# Shaping a minibinder against a PilZ domain protein

The target is a bacterial PilZ domain-containing protein, possibly just one domain of it.

Target sequence: MTSPKEGKPRIGIVNIERRKYPRFSIDLPIEYHRVQSTVIHTGRALNASEGGLLIYLPEKMEMGQQLSLRLFFHSGSSMNTIEMTGEVMWIDIHLDMNWGDYRTGLKLIDISPEDLERLKDFLLSLTN

The starting binder is a helical chain of 64 residues: GIRAMFDAVAARLSPRMRPKAEEPWRWFIDELLDEAEEKGMSEAEVRERVRRFDDNVLEKYLNQ

Predicted complex (target, then binder):
């Protein structure tokens, strides 16, 4: 079961304006390439929203890098893809000092209307 | 709080660069707070993660 995150832990951190779209836990393969390159690499998406993805990549990106990305998921018996362009917002280099995947926050900056609807339908299907 | 930490870092950037740094910071903080809730992270651990991210912001945007 997945649900939007709504509460805030009280650990001494002041209230922060929350993101517009809820994020859903997933574990799905992706293919991506830097928009200036044709070399395709693979990674994984670990959460998703209508506005962005949390992804794990085998290489360290830089803030601002644009990626062309394909997300793969199953709906019933069919495999579906969603294609999008994202912009790297942050990289968590603390977690990858030992050959781990680079944890990367990606803002969705371009997606076709058809793929946006597929994404929304997929995310809705994760709610019960 | 963590906003004040960021404000201190942002004050060191040019006015042109400050807005460019704030959006990535907001995205990072949103994910960090979700992680903190999920994993029960201590306040000290959260603040250290923020400090390290803010240092990366300086490295990226002070050289712009």
């Amino acid at each position: 079961m997945t649900s939007p995150k709504e509460g805030k832990p009280r650990i001494g951190i002041v209230n922060i304006e929350r993101r517009k779209y809820p994020r859903f836990s997933i574990d799905l393969p992706i293919e991506y390439h830097r928009v200036q390159s044709t070399v395709i690499h693979t990674g994984r998406a670990l959460n998703a929203s209508e506005g962005g993805l949390l992804i794990y990549l085998p290489e360290k990106m830089e803030m601002g890098q644009q990626l062309s990305l394909r997300l793969f998921f199953h709906s019933g018996s069919s495999m579906n893809t969603i294609e999008m362009t994202g912009e790297v917002m942050w990289i968590d280099i603390h977690l990858d000092m030992n050959w781990g995947d680079y944890r990367t926050g990606l803002k969705l900056i371009d997606i076709s209307p058809e793929d946006l609807e597929r994404l929304k339908d997929f995310l809705l299907s994760l709610t019960n | 709080g963590i906003r004040a930490m960021f404000d201190a870092v942002a004050a060191r950037l040019s006015p042109r660069m400050r807005p460019k740094a704030e959006e990535p910071w907001r995205w990072f903080i949103d994910e960090l707070l979700d992680e903190a809730e999920e994993k029960g992270m201590s306040e000290a651990e959260v603040r250290e993660r923020v400090r390290r991210f803010d240092d990366n912001v300086l490295e990226k945007y002070l050289n712009q």

The site spans target strands bearing M89, W90, D92, R103 and K107, with neighboring loops supplying R23 and M63. All structures and binding outcomes here are computer predictions, not measurements. Each mutant is built from the current lead, the best design so far, and compared with it.

## Around target W90 and the N-terminal stretch

What does F to Y at position 53, in binder helix 3, do? The mutant is less likely to bind, by the model. F53 rests against target W90, perhaps leaving no room for a hydroxyl, but the mutant has no reliable pose to confirm this.

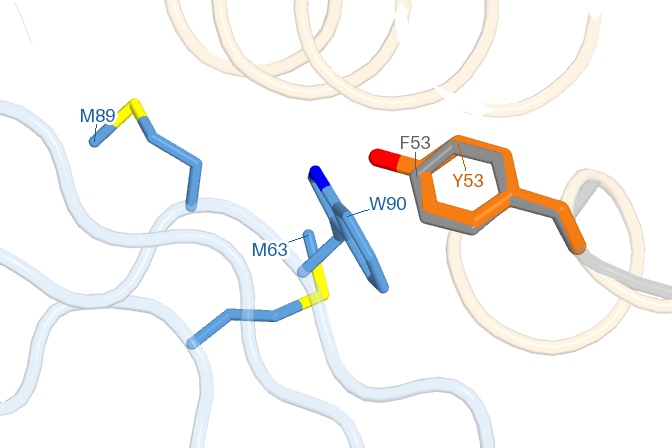
F to Y at position 53 on the earlier pose, near target M63, M89 and W90, with the old side chain gray, the new orange and target residues blue. Throughout, dashed lines are the polar contacts of just the one model drawn; a bond that most other predictions lack is treated as absent in the text.

How does E to D at position 31, in helix 2, fare? Predicted binding improves, and this becomes the current lead. As the pose shifts, the shorter acid gives up target N47 and R103 but keeps its salt bridge to target R23. It still lies against target W90 and now hydrogen-bonds to it, suggesting a better-placed carboxylate.

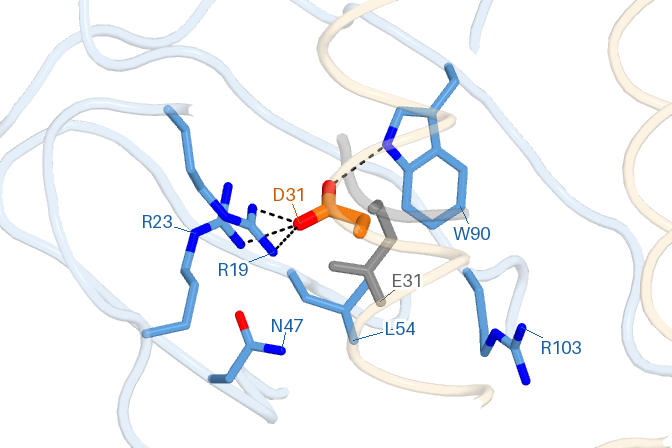
E to D at position 31, with target R23, N47, W90 and R103.

What follows from combining R to Y at position 3, F to M at position 28 and E to D at position 35? The modelled interaction gets much weaker. In helix 1, Y3 meets target I16; in helix 2, M28 and D35 retain target W90 and R103, respectively. The pose moves and binder R52 loses its salt bridge to target D92, but no single mutation can be blamed.

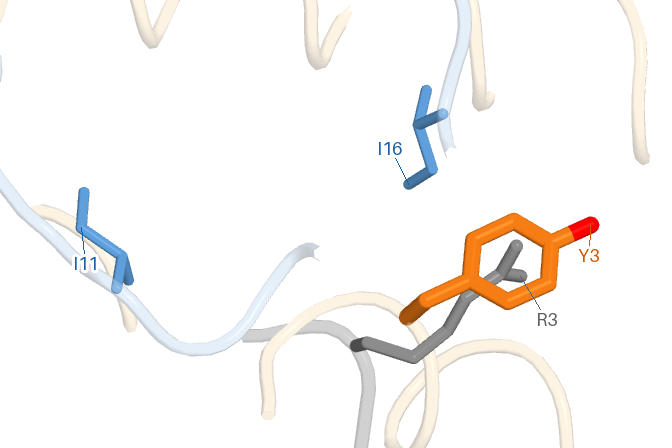
R to Y at position 3, with target I11 and I16.

And I to R at position 29, in helix 2? It is predicted to boost binding and is carried forward. The isoleucine has no stable target contact in the current lead, and the arginine merely approaches the like-charged target R18, so the contacts leave the gain unexplained.

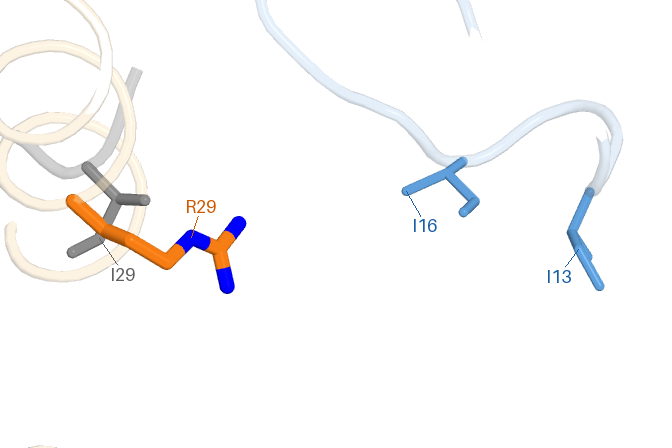
I to R at position 29, with target I13 and I16.

## The binder's third helix, tail and second helix

What comes of R to A at position 52, in helix 3? The calculation strongly disfavors it. Arginine forms a salt bridge with target D92 and leans on target I93. Alanine does neither, probably for want of both charge and reach.

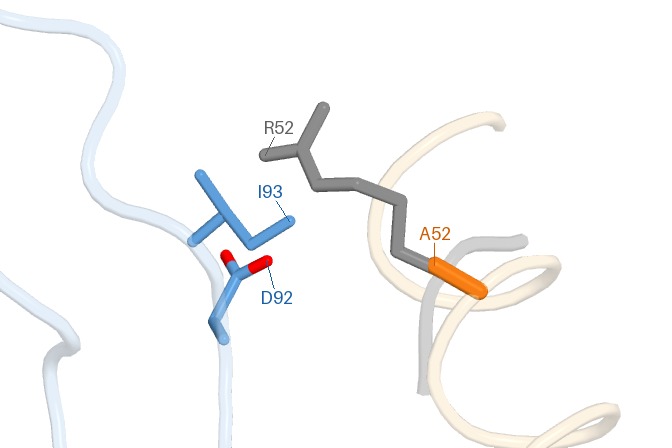
R to A at position 52, with target D92 and I93.

Does N to P at position 63, in the binder's tail, matter? Predicted binding is reduced. Neither residue keeps hold of the target, so any cause may lie in proline's constraint on the binder's own backbone.

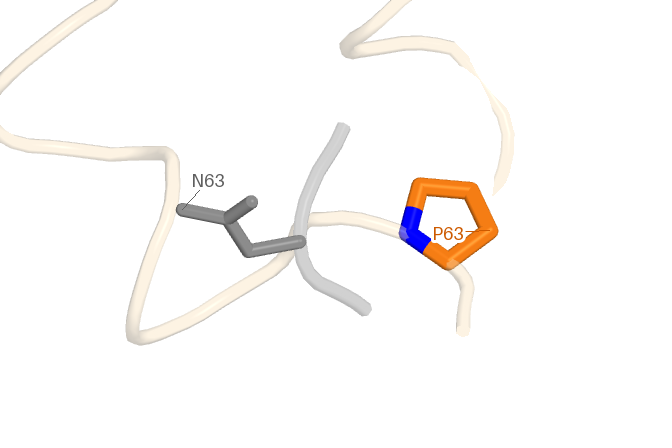
N to P at position 63, with no target residue close enough to draw.

How is E to R at position 23, in helix 2, received? This mutant is far less likely to bind, by the model. The glutamate lies against target M89 and K107, forming a salt bridge with the lysine. Arginine finds target E87 instead but puts positive charge beside K107, apparently a poor trade.

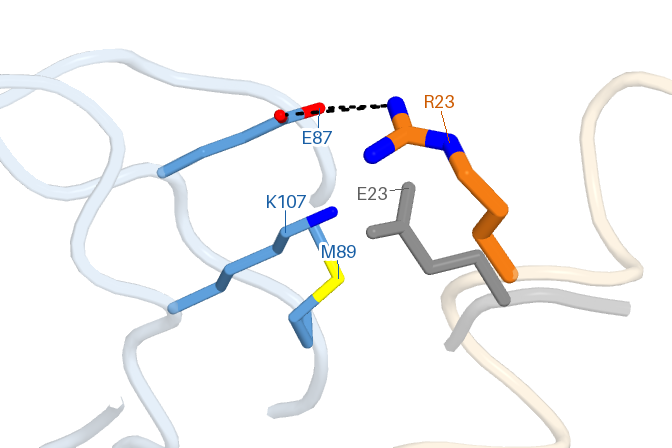
E to R at position 23, with target E87, M89 and K107.

What about F to Y at position 28, in helix 2? The modelled interaction weakens. Both rings sit against target W90, and binder R52 even gains a hydrogen bond to the backbone of target I93. The contacts show no clear cause, though the hydroxyl may be costly to bury.

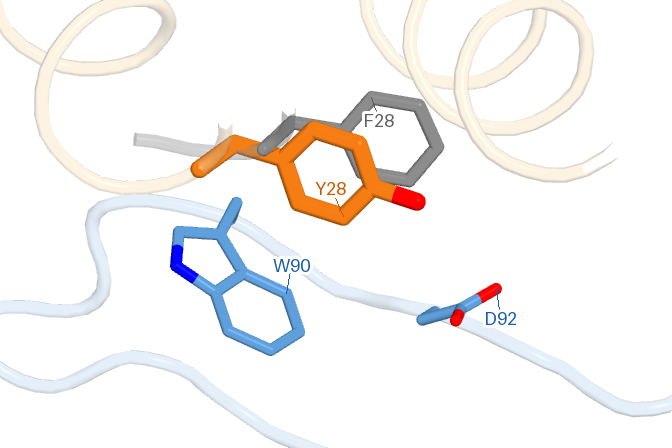
F to Y at position 28, with target W90 and D92.

What happens with E to R at position 59, in helix 3? Predicted binding falls sharply. The salt bridge to target K60 disappears, and binder F53 loses touch with target M63. An acid plausibly suits the neighborhood of that lysine better than a base.

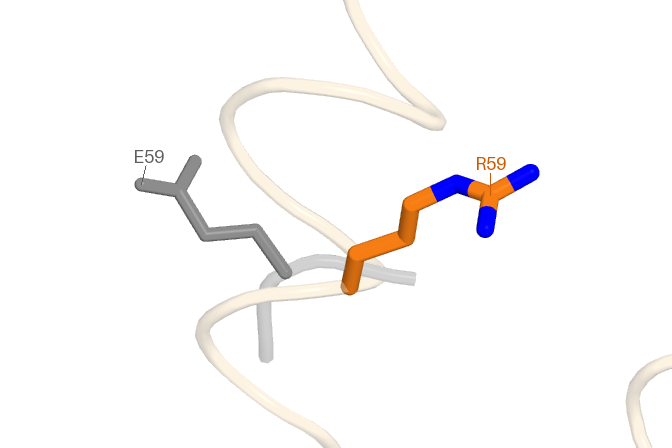
E to R at position 59, with no target residue close enough to draw.

## From target M63 to D92 and R19

Where does K to W at position 60, in helix 3, leave the design? Predicted binding is essentially unchanged, and the current lead stays. Lysine forms a salt bridge with target E62, lies along target M63 and hydrogen-bonds to its backbone; tryptophan simply covers target M63 and G64. In the shifted pose, binder D31 loses its salt bridge while binder W27 packs more widely, so gains may offset losses.

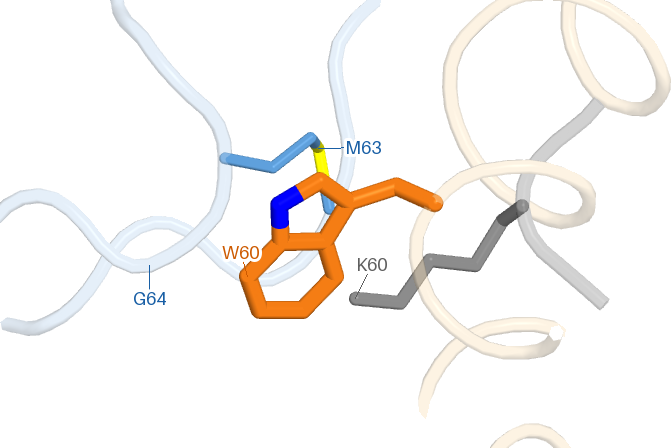
K to W at position 60, with target M63 and G64.

What is the joint effect of P to L at position 24, E to R at position 38 and R to K at position 49? The set is strongly disfavored by the calculation. In the current lead, P24 and E38 of helix 2 respectively touch target M63 and graze target S25, while R49 of helix 3 pairs with target D92. The mutant cannot be placed with confidence, and the mutations' effects cannot be separated.

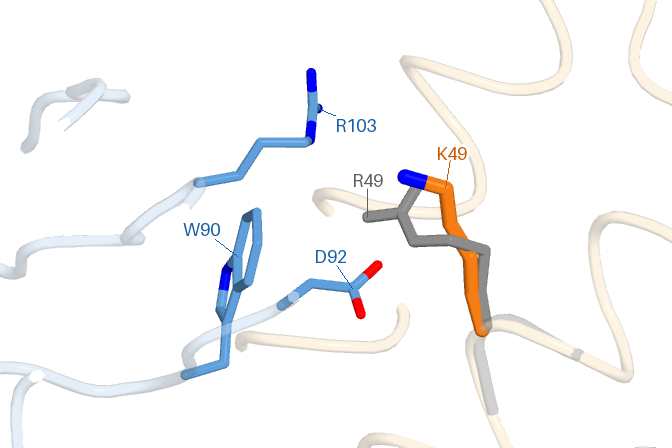
R to K at position 49 on the earlier pose, with target W90, D92 and R103.

How does K to R at position 60 compare? It is predicted to diminish binding. Arginine preserves the packing and backbone hydrogen bond at target M63 but loses target E62. Since tryptophan also loses E62 without a net penalty, arginine may lack a compensating gain.

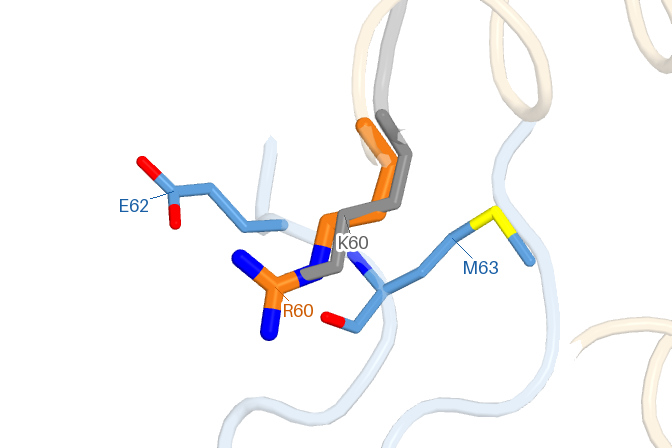
K to R at position 60, with target E62 and M63.

What does R to N at position 52 bring? The mutant is less likely to bind, by the model. Like alanine, asparagine holds neither target D92 nor I93; the pose also moves, separating binder E59 from target K60. Both results suggest that this position needs a long, positive side chain.

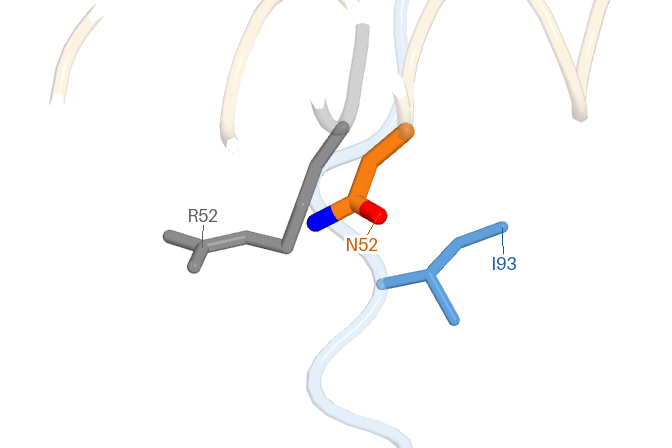
R to N at position 52, with target I93.

And D to L at position 34, in helix 2? Predicted binding drops. Aspartate makes a salt bridge with target R19, whereas leucine finds no lasting partner, so the lost charge pair is the likely cost.

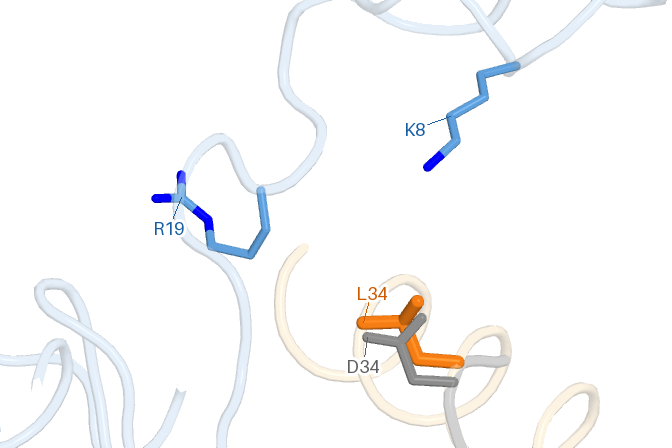
D to L at position 34, with target K8 and R19.

## Helix 2 and the strand bearing target M89

How do P to N at position 24, V to I at position 46 and N to R at position 56 fare together? The modelled interaction gets much stronger, making this the current lead. N24 keeps proline's contact with target M63, adds packing on target M89 and hydrogen-bonds to the M89 backbone. In helix 3, position 46 stays clear of the target, while R56 gives up a hydrogen bond to the backbone of target I91 and nears the like-charged target K60. N24 is a plausible source of the gain, but no mutant isolates it.

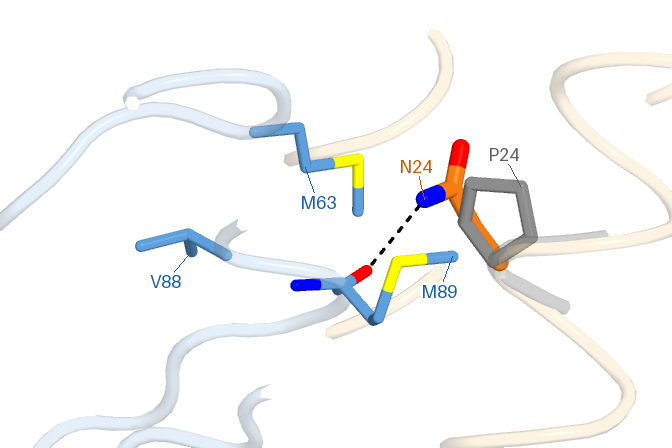
P to N at position 24, with target M63, V88 and M89.

What does E to M at position 37, in helix 2, change? The model rates binding about the same, so the mutation is not kept. Neither side chain engages the target consistently, which fits a tolerant position, although binder E59 regains a salt bridge to target K60 that the current lead lacks.

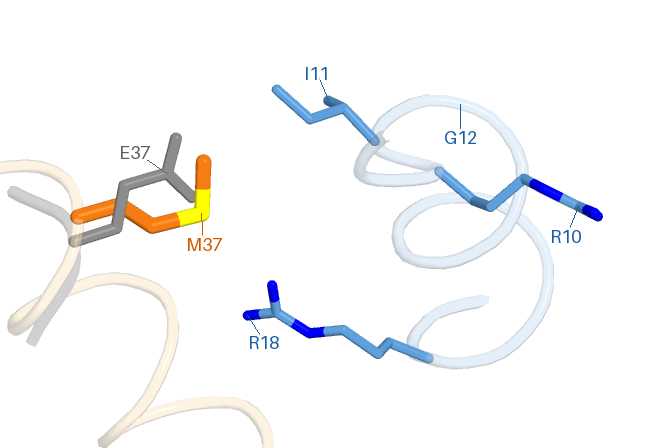
E to M at position 37, with target R10, I11, G12 and R18.

What results from F to S at position 28? Predicted binding is greatly reduced. Serine still touches target W90 but offers much less nonpolar surface, and binder W27 loses target G51. Taken with the tyrosine result, this suggests a preference for a large, wholly nonpolar ring.

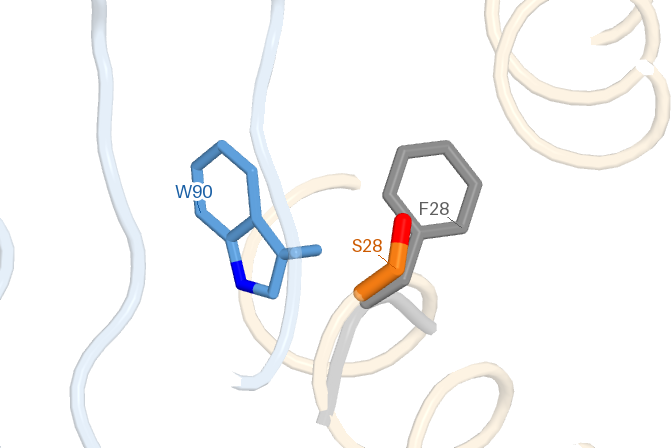
F to S at position 28, with target W90.

What about combining E to D at position 23, E to F at position 37 and K to I at position 60? The calculation disfavors this mutant. D23 stays on target M89 but loses the salt bridge to target K107, and F37 finds no partner. I60 touches target M63 without the backbone hydrogen bond. Either loss could contribute.

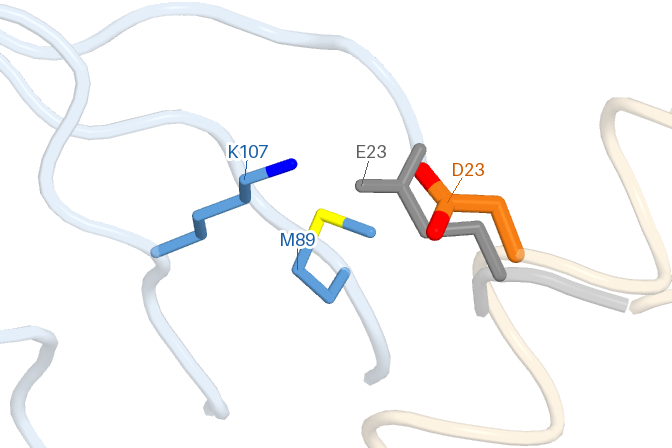
E to D at position 23, with target M89 and K107.

How does E to I at position 23 turn out? It is predicted to diminish binding greatly. Isoleucine only brushes target M89 and cannot pair with target K107. Every replacement tried here loses that salt bridge, suggesting that glutamate's charge and length both matter.

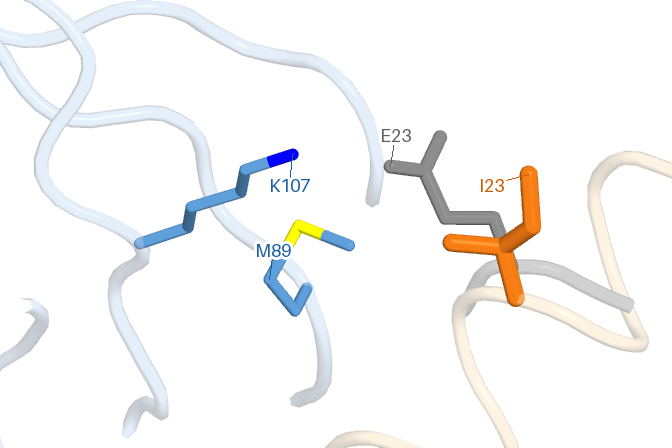
E to I at position 23, with target M89 and K107.

## The whole interface

The best design carries P to N at position 24, I to R at position 29, E to D at position 31, V to I at position 46 and N to R at position 56. It has a confidently modelled interface and is far more likely to bind than the start, by the model.

Its sequence: GIRAMFDAVAARLSPRMRPKAEENWRWFRDDLLDEAEEKGMSEAEIRERVRRFDDRVLEKYLNQ

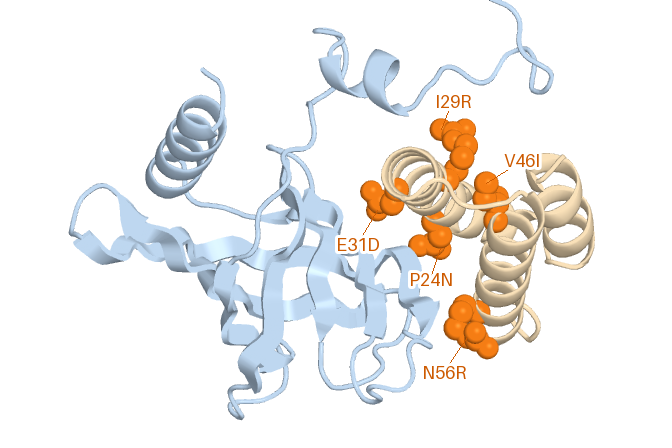
The final complex, with the target pale blue, the binder pale orange and the side chains that differ from the start as orange spheres.

The predictions favor an aromatic center: binder W27 against target G51, G52, M89, L106 and K107, with binder F28 and F53 on target W90. Around it they favor matched charges of suitable length, with binder E23 facing target K107, binder D31 facing target R23 and W90, and binder R52 facing target D92. Binder E35 and R49 add salt bridges to target R103 and D92, respectively, and binder N24 hydrogen-bonds to the backbone of target M89, though none of these is tested alone. Lysine or tryptophan serves at position 60, against target M63.

The predictions argue against tyrosine at positions 28 and 53, a small polar residue at 28, short neutral residues at 52, arginine at 60 and proline at 63. They also disfavor giving up the acids at positions 23, 34 and 59.